# Editing a nanobody against a thioesterase

Our target is a thioesterase, an enzyme that hydrolyses thioester bonds, and the chain shown may be just one domain of it. The site we are looking at brings together strands, their adjoining loops and a neighbouring patch of helices.

Here is the target: MLELFDSGSEAAWLRSFRFAQEVRPRFCEIDGLGHVSNVIYPVYWELGRLRYFGAIGEADDAPRRAFAFNHMAVEIAFRMLRPSFYEEELLVHTRTVAVGRSSATMEHALTATESDEIRAIARIAIVASDGERAIPWTPGQRTRLEAFEGRTLSR

And here is our starting binder, a nanobody: QVQLVESGGGSVQAGGSLRLSCAASGSTDDIVLMGWFRQAPGKEREGVAALIVAIGFTYYANSVKGRFTVSLDNAKNTVYLQMNSLKPEDTALYYCAANNIAYGDFRRAKYVSYWGQGTQVTVSA

Backbone model:
Amino acid sequence: MLELFDSGSEAAWLRSFRFAQEVRPRFCEIDGLGHVSNVIYPVYWELGRLRYFGAIGEADDAPRRAFAFNHMAVEIAFRMLRPSFYEEELLVHTRTVAVGRSSATMEHALTATESDEIRAIARIAIVASDGERAIPWTPGQRTRLEAFEGRTLSR
Amino acid sequence: QVQLVESGGGSVQAGGSLRLSCAASGSTDDIVLMGWFRQAPGKEREGVAALIVAIGFTYYANSVKGRFTVSLDNAKNTVYLQMNSLKPEDTALYYCAANNIAYGDFRRAKYVSYWGQGTQVTVSA
């Protein structure tokens, strides 16, 4: 499941990401071993994903209805590779790797800004939603995702 | 390697207009975000306007929203900043900037991949 280096190298895979969001661990996110608690990583994935869609979705907050990429996460898998620490400057990278009828597969990397060291990786399955049920992605949504990612995403 | 060359700066009276241009050359295929920063005397460099190259979505600082327009001519690899209703507070050195990654706060200079040399804009009262 978490063999995410499709481009054959870690560096090439990291370069495939076109969006990042800064994260700085807070004291309440640190466990008793002195590093970011494993239960906190989904919060970072969600932040990255929501900021990603906010950046590409033409969502403006007037009116306060951001319909561009409403979705639900239905599966989250991630691997913690190296510890992260209080007040480190980290980046959560986000990309879409595949889009089905109602589904999409997304990937994340959490990196240290100072070194570009990968600290954690994730794969997330999402479904487009109207708030009640899964719905198909629109052609406009597909086009916008593919334009941003610079490649075909359909399965 | 990317080079960014700005032009179009100058002096105008308050209420006037200027159009800045920034031509990008070199290996531009990896550029995701292009935009403009400015630095007034004694202040930090701040993001003014940006666009996501692939989709044309634009961002503006609140202080310039409604007065400034950023646009891109893909055929010429050139980004423009149309500045209307200029105020003395807009006086600054304006820099073209390009990023290999779209970053959640476009106004932060920290992750800019390439900078232009800057072009001066001066607005008289």
């Amino acid at each position: 499941m978490l063999e995410l280096f499709d481009s054959g190298s870690e560096a090439a895979w990291l370069r495939s990401f076109r969006f990042a969001q800064e994260v700085r661990p807070r004291f309440c996110e640190i466990d008793g071993l002195g590093h970011v608690s494993n239960v906190i990583y989904p919060v970072y994935w969600e932040l990255g994903r929501l900021r990603y869609f906010g950046a590409i979705g033409e969502a403006d907050d007037a009116p306060r209805r951001a319909f561009a990429f409403n979705h639900m996460a239905v599966e989250i898998a991630f691997r913690m590779l190296r510890p992260s620490f209080y007040e480190e400057e980290l980046l959560v990278h986000t990309r879409t790797v595949a889009v089905g009828r109602s589904s999409a597969t997304m990937e994340h990397a959490l990196t240290a800004t100072e070194s570009d060291e990968i600290r954690a990786i994730a794969r997330i399955a999402i479904v487009a939603s109207d708030g009640e049920r899964a719905i198909p992605w629109t052609p406009g949504q597909r086009t916008r995702l593919e334009a941003f990612e610079g490649r075909t995403l359909s399965r | 390697q990317v080079q960014l060359v700005e032009s179009g700066g100058g002096s105008v009276q308050a209420g006037g207009s200027l159009r800045l241009s920034c031509a990008a050359s070199g290996s531009t295929d990896d550029i995701v975000l292009m935009g403009w920063f400015r630095q007034a005397p004694g202040k930090e460099r701040e993001g003014v306007a940006a666009l996501i190259v692939a989709i044309g979505f634009t961002y503006y600082a609140n202080s310039v929203k409604g007065r400034f327009t950023v646009s891109l001519d893909n055929a010429k690899n050139t980004v423009y900043l149309q500045m209307n209703s200029l105020k003395p507070e807009d006086t600054a050195l304006y820099y073209c900037a390009a990023n290999n990654i779209a970053y959640g706060d476009f106004r932060r200079a920290k992750y800019v991949s390439y900078w232009g040399q800057g072009t001066q804009v001066t607005v008289s009262a």

Every structure, and every gain, loss or tie, is a computational estimate rather than a measurement. Numbering runs sequentially along each chain, with no antibody scheme.

At the start, the binder's CDR3 loop runs alongside the target's Arg18 to Ala20, hydrogen bonding backbone to backbone. CDR2 lies against the helices, and CDR1 reaches between the two regions. Each round edits the best design so far, which we call the current lead.

## Round 1: Tryptophan in place of Val32

With tryptophan in place of Val32, the binder is predicted to hold the target far less firmly. This CDR1 valine nestles against the target's Arg18 and Phe148, whereas the variant cannot be placed reliably on the target. A large indole ring probably does not fit there. We keep the starting design.

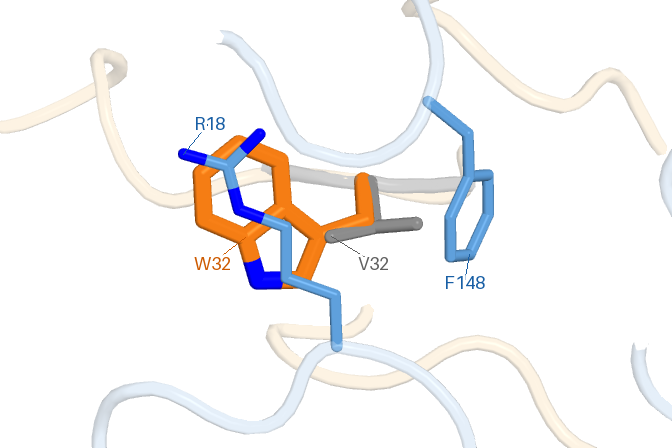
Tryptophan (new, orange) in place of Val32 (old, gray), with the target's Arg18 and Phe148 in blue. The close-ups each come from a single predicted structure, whose polar contacts are dashed; the description keeps to bonds found in a majority of the models.

## Round 2: Leucine in place of Phe57, valine in place of Ile101

The variant with leucine in place of Phe57 and valine in place of Ile101 is predicted to bind more tightly than the current lead. In CDR2, the phenylalanine rests on the target's Glu58, while leucine touches both that residue and Ile56. Its more flexible side chain may settle better against the helix. In CDR3, valine keeps isoleucine's contacts with the target's Arg18, Phe19 and Ala20. This round alone cannot divide the credit, and both edits go forward.

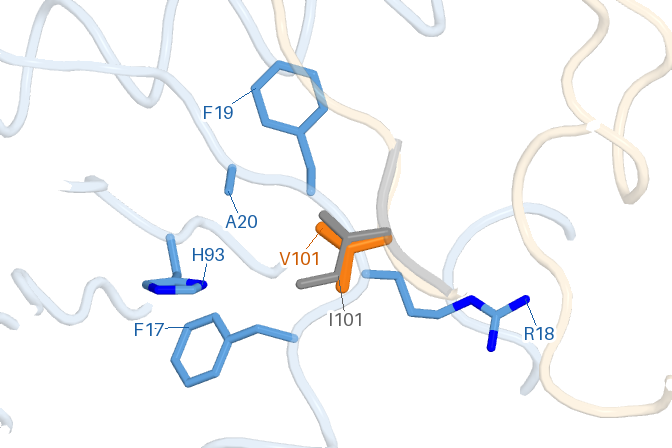
Valine in place of Ile101, with the target's Phe17 to Ala20 and His93.

## Round 3: Asparagine in place of Ile55, lysine in place of Arg108

Next come asparagine in place of Ile55 and lysine in place of Arg108, and computed affinity falls sharply. The CDR2 isoleucine sits among the target's Ile56, Arg144, Ala147 and Phe148. Asparagine trades that packing for hydrogen bonds to the backbone of target Ala55 and Ile56. Meanwhile the binder's Leu57 loses touch with target Ile56, and the binder's Tyr59 loses its hydrogen bond.

In CDR3, lysine preserves arginine's salt bridge to target Glu22. That makes a polar residue in a greasy patch the likelier cause, though the edits are not separated. Neither is kept.

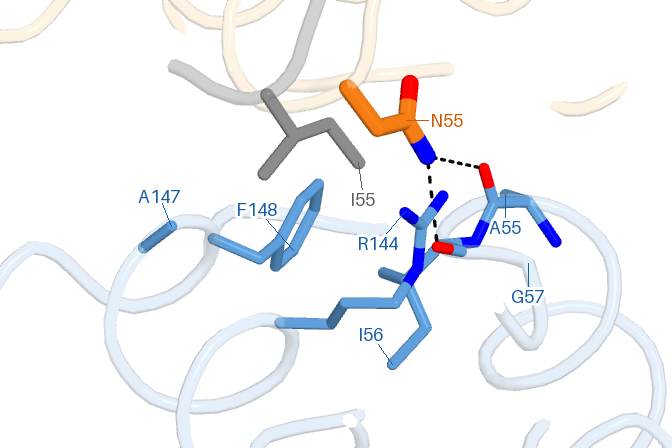
Asparagine in place of Ile55, with the target's Ala55, Ile56, Arg144, Ala147 and Phe148.

## Round 4: Tyrosine in place of Val101, phenylalanine in place of Tyr111

Tyrosine in place of Val101 and phenylalanine in place of Tyr111 leave us with a much weaker predicted binder. Tyr101 keeps valine's contacts, adds packing on the target's Phe17 and His93, and hydrogen bonds to both, to Phe17 through its backbone. Phe111 stays against target Glu22 and Leu91 and reaches Thr113, but without a hydroxyl it loses the hydrogen bond to Glu22. Target Phe148 also exchanges the binder's Ile55 for Ala102 as a partner.

Bulk at 101, the missing hydroxyl, or both could be responsible. Both edits are dropped, despite the added contacts.

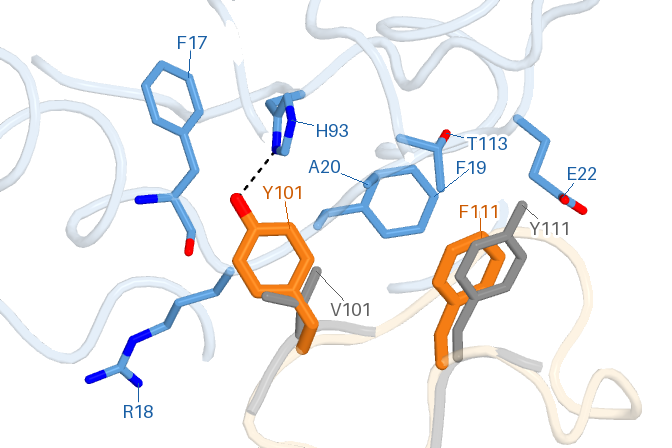
Tyrosine in place of Val101 and phenylalanine in place of Tyr111, with the target's Phe17 to Ala20, Glu22, His93 and Thr113.

## Round 5: Aspartate in place of Ser113

Put aspartate in place of Ser113, and the binder is expected to bind about as before. Neither residue at this CDR3 position keeps a lasting contact with the target, so the charge presumably has little to act on. The binder's Ile55 slips off target Phe148 at no evident cost. The current lead stands.

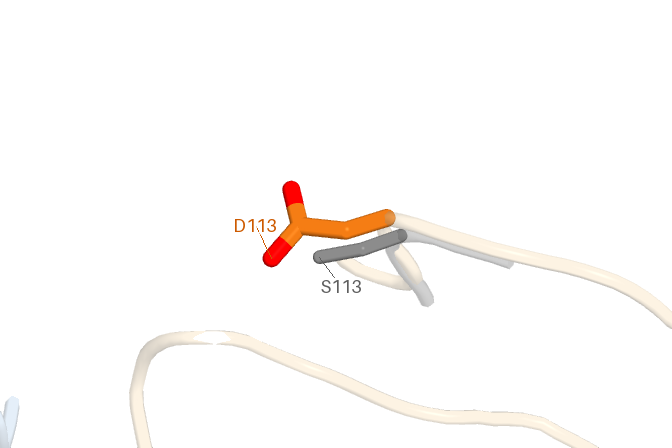
Aspartate in place of Ser113, with no target residue near enough to draw.

## Round 6: Tryptophan in place of Ile55

With tryptophan in place of Ile55, the modelled grip is far weaker. The ring still touches the target's Ile56, Ala147 and Phe148 but misses Arg144. The binder's Ala54 and Ala102 pick up target Ala147 and Phe148, respectively. Being hydrophobic is apparently not enough here, and the patch may prefer isoleucine's compact shape. Isoleucine stays.

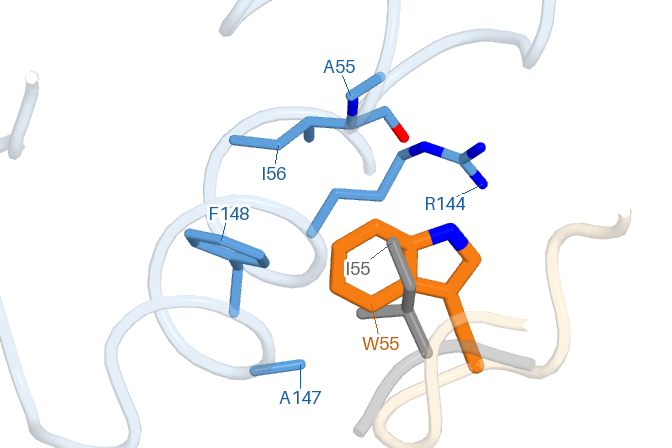
Tryptophan in place of Ile55, with the target's Ala55, Ile56, Arg144, Ala147 and Phe148.

## Round 7: Glutamine in place of Val101

The variant with glutamine in place of Val101 is predicted to bind about as tightly as the current lead. Glutamine keeps the target's Arg18, gives up Phe19 and Ala20, and lies against Phe17. It hydrogen bonds to that residue's backbone and to target His93, while the binder's Ala102 gains target Phe148. The new interactions may simply offset the lost packing. We keep valine.

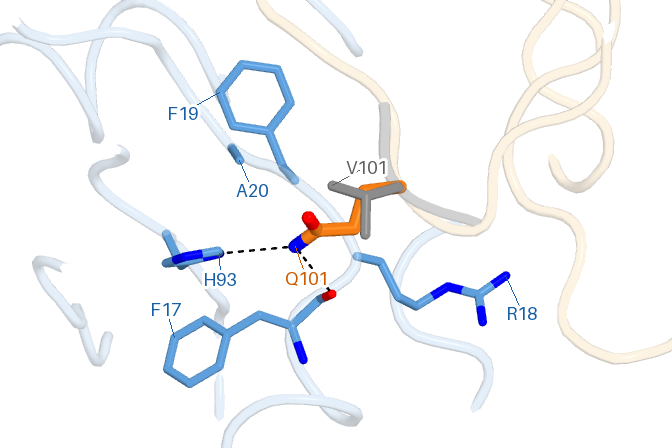
Glutamine in place of Val101, with the target's Phe17 to Ala20 and His93.

## Round 8: Proline in place of Val101, aspartate in place of Ala102

Now the binder takes proline in place of Val101 and aspartate in place of Ala102, and its predicted affinity drops steeply. In the current lead, Val101 lies along target Arg18 to Ala20, and Ala102 pairs its backbone with both ends of that stretch. The variant has no dependable bound arrangement. Proline could distort the pairing, or aspartate could bury a charge, and we cannot tell which. Neither goes forward.

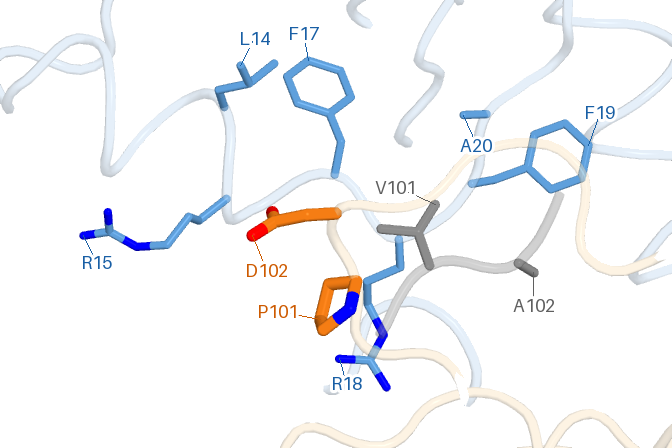
Proline in place of Val101 and aspartate in place of Ala102, overlaid on the earlier design's pose, with the target's Leu14, Arg15 and Phe17 to Ala20.

## Round 9: Tryptophan in place of Tyr59

Tryptophan in place of Tyr59 makes for a weaker predicted binder. This CDR2 tyrosine hydrogen bonds to the backbone of the target's Ala55, and tryptophan finds no consistent partner. We can infer that the well-placed hydroxyl offers something a bigger ring cannot. Tyrosine stays.

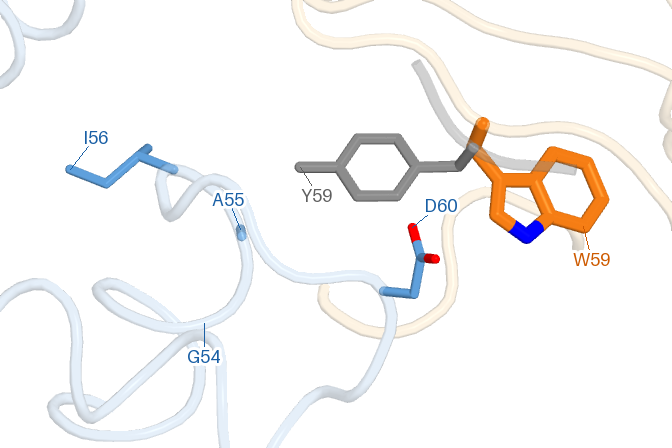
Tryptophan in place of Tyr59, with the target's Gly54, Ala55, Ile56 and Asp60.

## Round 10: Glycine in place of Val32

Put glycine in place of Val32, and the binder is expected to bind far less readily. No side chain remains to meet the target's Arg18 and Phe148, and no trustworthy complex emerges. Glycine may leave a gap or loosen CDR1. Taken with the tryptophan result, this suggests a position that needs a modest size, so we retain valine.

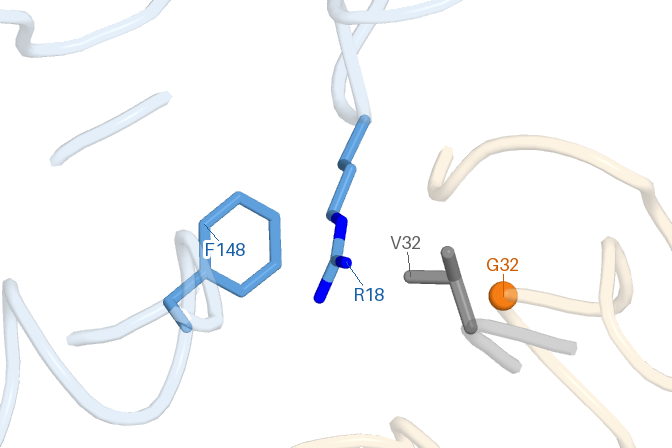
Glycine in place of Val32, with the target's Arg18 and Phe148.

## Round 11: Aspartate in place of Tyr111

With aspartate in place of Tyr111, the binder is computed to hold on much less firmly. Tyrosine leans on the target's Leu91 and Glu22 and hydrogen bonds to the glutamate. Aspartate sustains none of this, and the binder's Ile55 also loses target Phe148. Removing the ring while bringing a negative charge toward a glutamate plausibly costs twice. The edit is dropped.

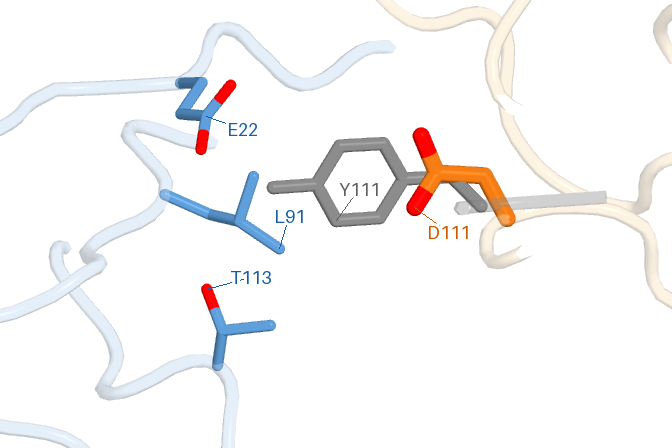
Aspartate in place of Tyr111, with the target's Glu22, Leu91 and Thr113.

## Round 12: Tryptophan in place of Tyr103

The variant with tryptophan in place of Tyr103 is predicted to bind less tightly than the current lead. Either ring at this CDR3 position rests on the target's Ala20 and Leu91, so the contacts do not explain the loss. We keep tyrosine.

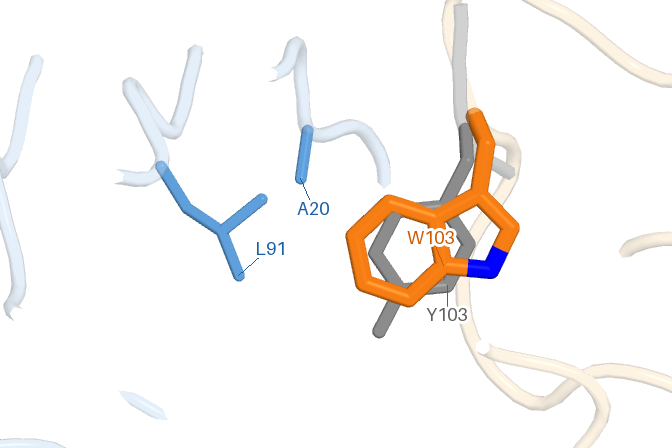
Tryptophan in place of Tyr103, with the target's Ala20 and Leu91.

## Round 13: Tryptophan in place of Phe106

Here the binder takes tryptophan in place of Phe106, and its computed affinity rises. Neither residue stays in touch with the target, so the contacts offer no explanation. The larger ring might help support CDR3's shape, but that is conjecture. Trp106 joins Leu57 and Val101 in the current lead.

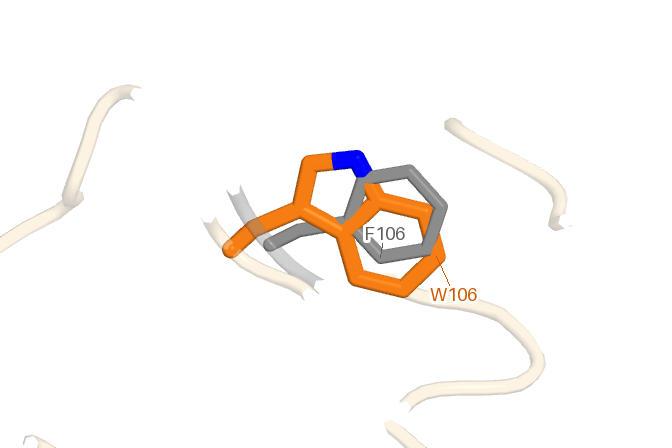
Tryptophan in place of Phe106, with no target residue near enough to draw.

## Round 14: Leucine in place of Asn100

Leucine in place of Asn100 leaves a predicted binder of about equal strength. Neither side chain at this CDR3 position engages the target consistently. The binder's Leu57 picks up target Glu58 again, a contact absent from the current lead, without clear benefit. Asparagine stays.

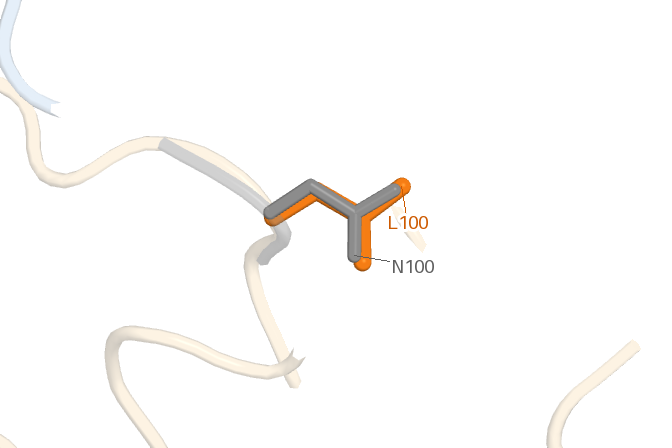
Leucine in place of Asn100, with no target residue close enough to show.

## Round 15: Aspartate in place of Ile31, threonine in place of Gly104

Put aspartate in place of Ile31 and threonine in place of Gly104, and the binder is expected to bind much less readily. In CDR1, position 31 only grazes the target's Arg18 either way. In CDR3, threonine keeps glycine's backbone hydrogen bond with target Ala20 and adds packing and a hydrogen bond to Gln21. However, the binder's Tyr111 comes away from target Leu91.

A branched residue at 104 may shift the loop, although we cannot rule out the aspartate. Both edits are dropped.

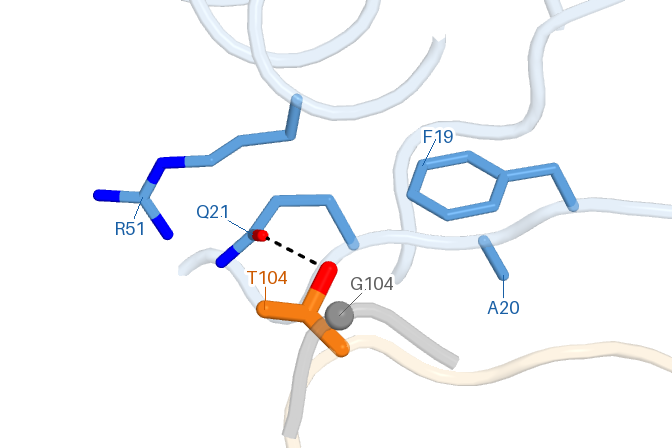
Threonine in place of Gly104, with the target's Phe19, Ala20, Gln21 and Arg51.

## Round 16: Proline in place of Ala102

With proline in place of Ala102, the modelled hold is far weaker. Alanine pairs with the backbone of target Arg18 and Ala20, while the variant's placement becomes uncertain. Proline has no amide hydrogen to donate and restricts the backbone, so it probably breaks that pairing. We keep alanine.

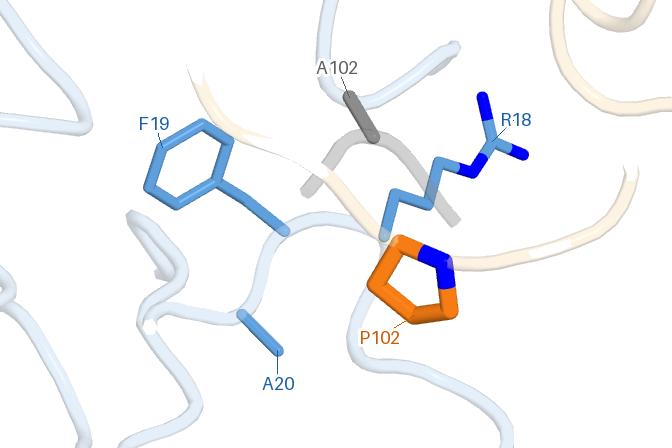
Proline in place of Ala102, with the target's Arg18, Phe19 and Ala20.

## Round 17: Arginine in place of Asn100

The variant with arginine in place of Asn100 is predicted to bind about as tightly as the current lead. Asparagine has no regular target partner, and arginine brings its positive charge near the target's Arg15. Any repulsion seems minor, perhaps because water screens these flexible side chains. The edit is not kept.

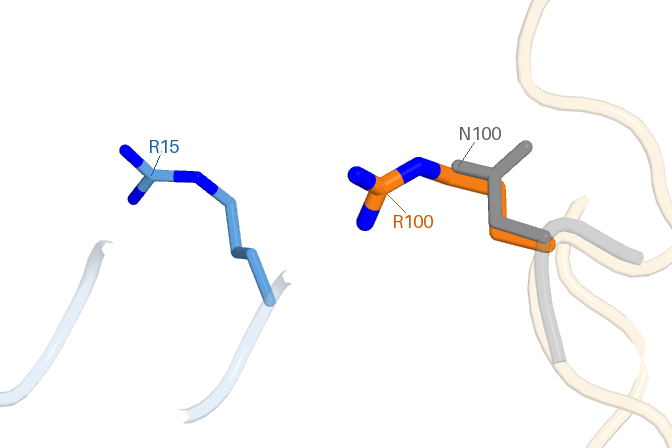
Arginine in place of Asn100, with the target's Arg15.

## Round 18: Isoleucine in place of Val101

Isoleucine in place of Val101 leaves predicted binding about the same. This restores the starting residue, and both side chains touch the target's Arg18, Phe19 and Ala20. The tie points to Leu57 as the likely source of the gain in round 2, though Trp106 is now present too. Valine stays.

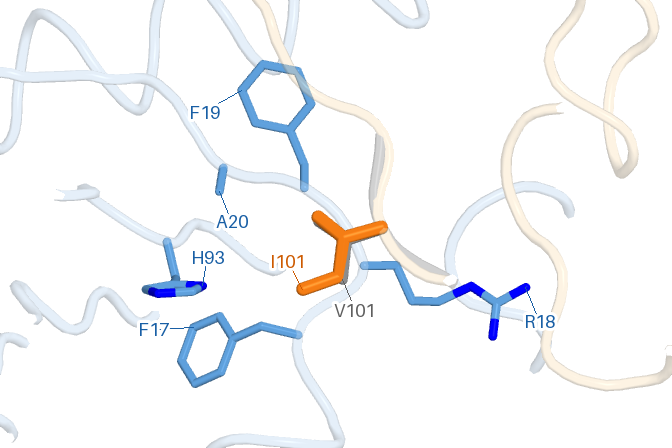
Isoleucine in place of Val101, with the target's Phe17 to Ala20 and His93.

## The resulting design

The best design overall carries leucine in place of Phe57, valine in place of Ile101 and tryptophan in place of Phe106. It is predicted to bind far better than the start, and its interface is modelled with confidence.

Here is its sequence: QVQLVESGGGSVQAGGSLRLSCAASGSTDDIVLMGWFRQAPGKEREGVAALIVAIGLTYYANSVKGRFTVSLDNAKNTVYLQMNSLKPEDTALYYCAANNVAYGDWRRAKYVSYWGQGTQVTVSA

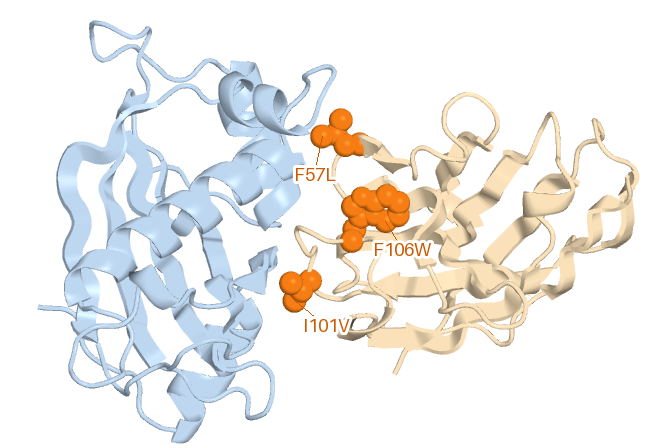
The whole final complex, with the target pale blue, the binder pale orange and the changed side chains, Leu57, Val101 and Trp106, as orange spheres.

## What this target wants from a binder

Along the strands, the predictions favor a CDR3 that pairs backbone to backbone, with Ala102 meeting target Arg18 and Ala20, and Gly104 also meeting Ala20. Binder position 101 accepts valine, isoleucine or glutamine. Tyrosines at 103 and 111 cover target Leu91, and the latter hydrogen bonds to target Glu22. The binder's Arg108 and Lys110 form salt bridges to target Glu22 and Glu89, though neither charge is ever removed to test its worth.

Toward the helices, the predictions favor compact hydrophobic side chains on the binder: Val32 and the unedited Ile52 against target Phe148, and Ile55 and probably Leu57 against target Ile56. Beside them, the binder's Tyr59 supplies a hydrogen bond to the target's backbone. Away from direct contact, tryptophan is favored at binder position 106, while 100 and 113 tolerate the edits tried.

What should we avoid in the binder? The predictions argue against tryptophan at 32, 55, 59 or 103, glycine at 32, proline at 102 and aspartate at 111. Paired edits cast less certain doubt on asparagine at 55 and threonine at 104. At this site, side chains that fit and preserve the backbone pairing appear to matter more than extra contacts.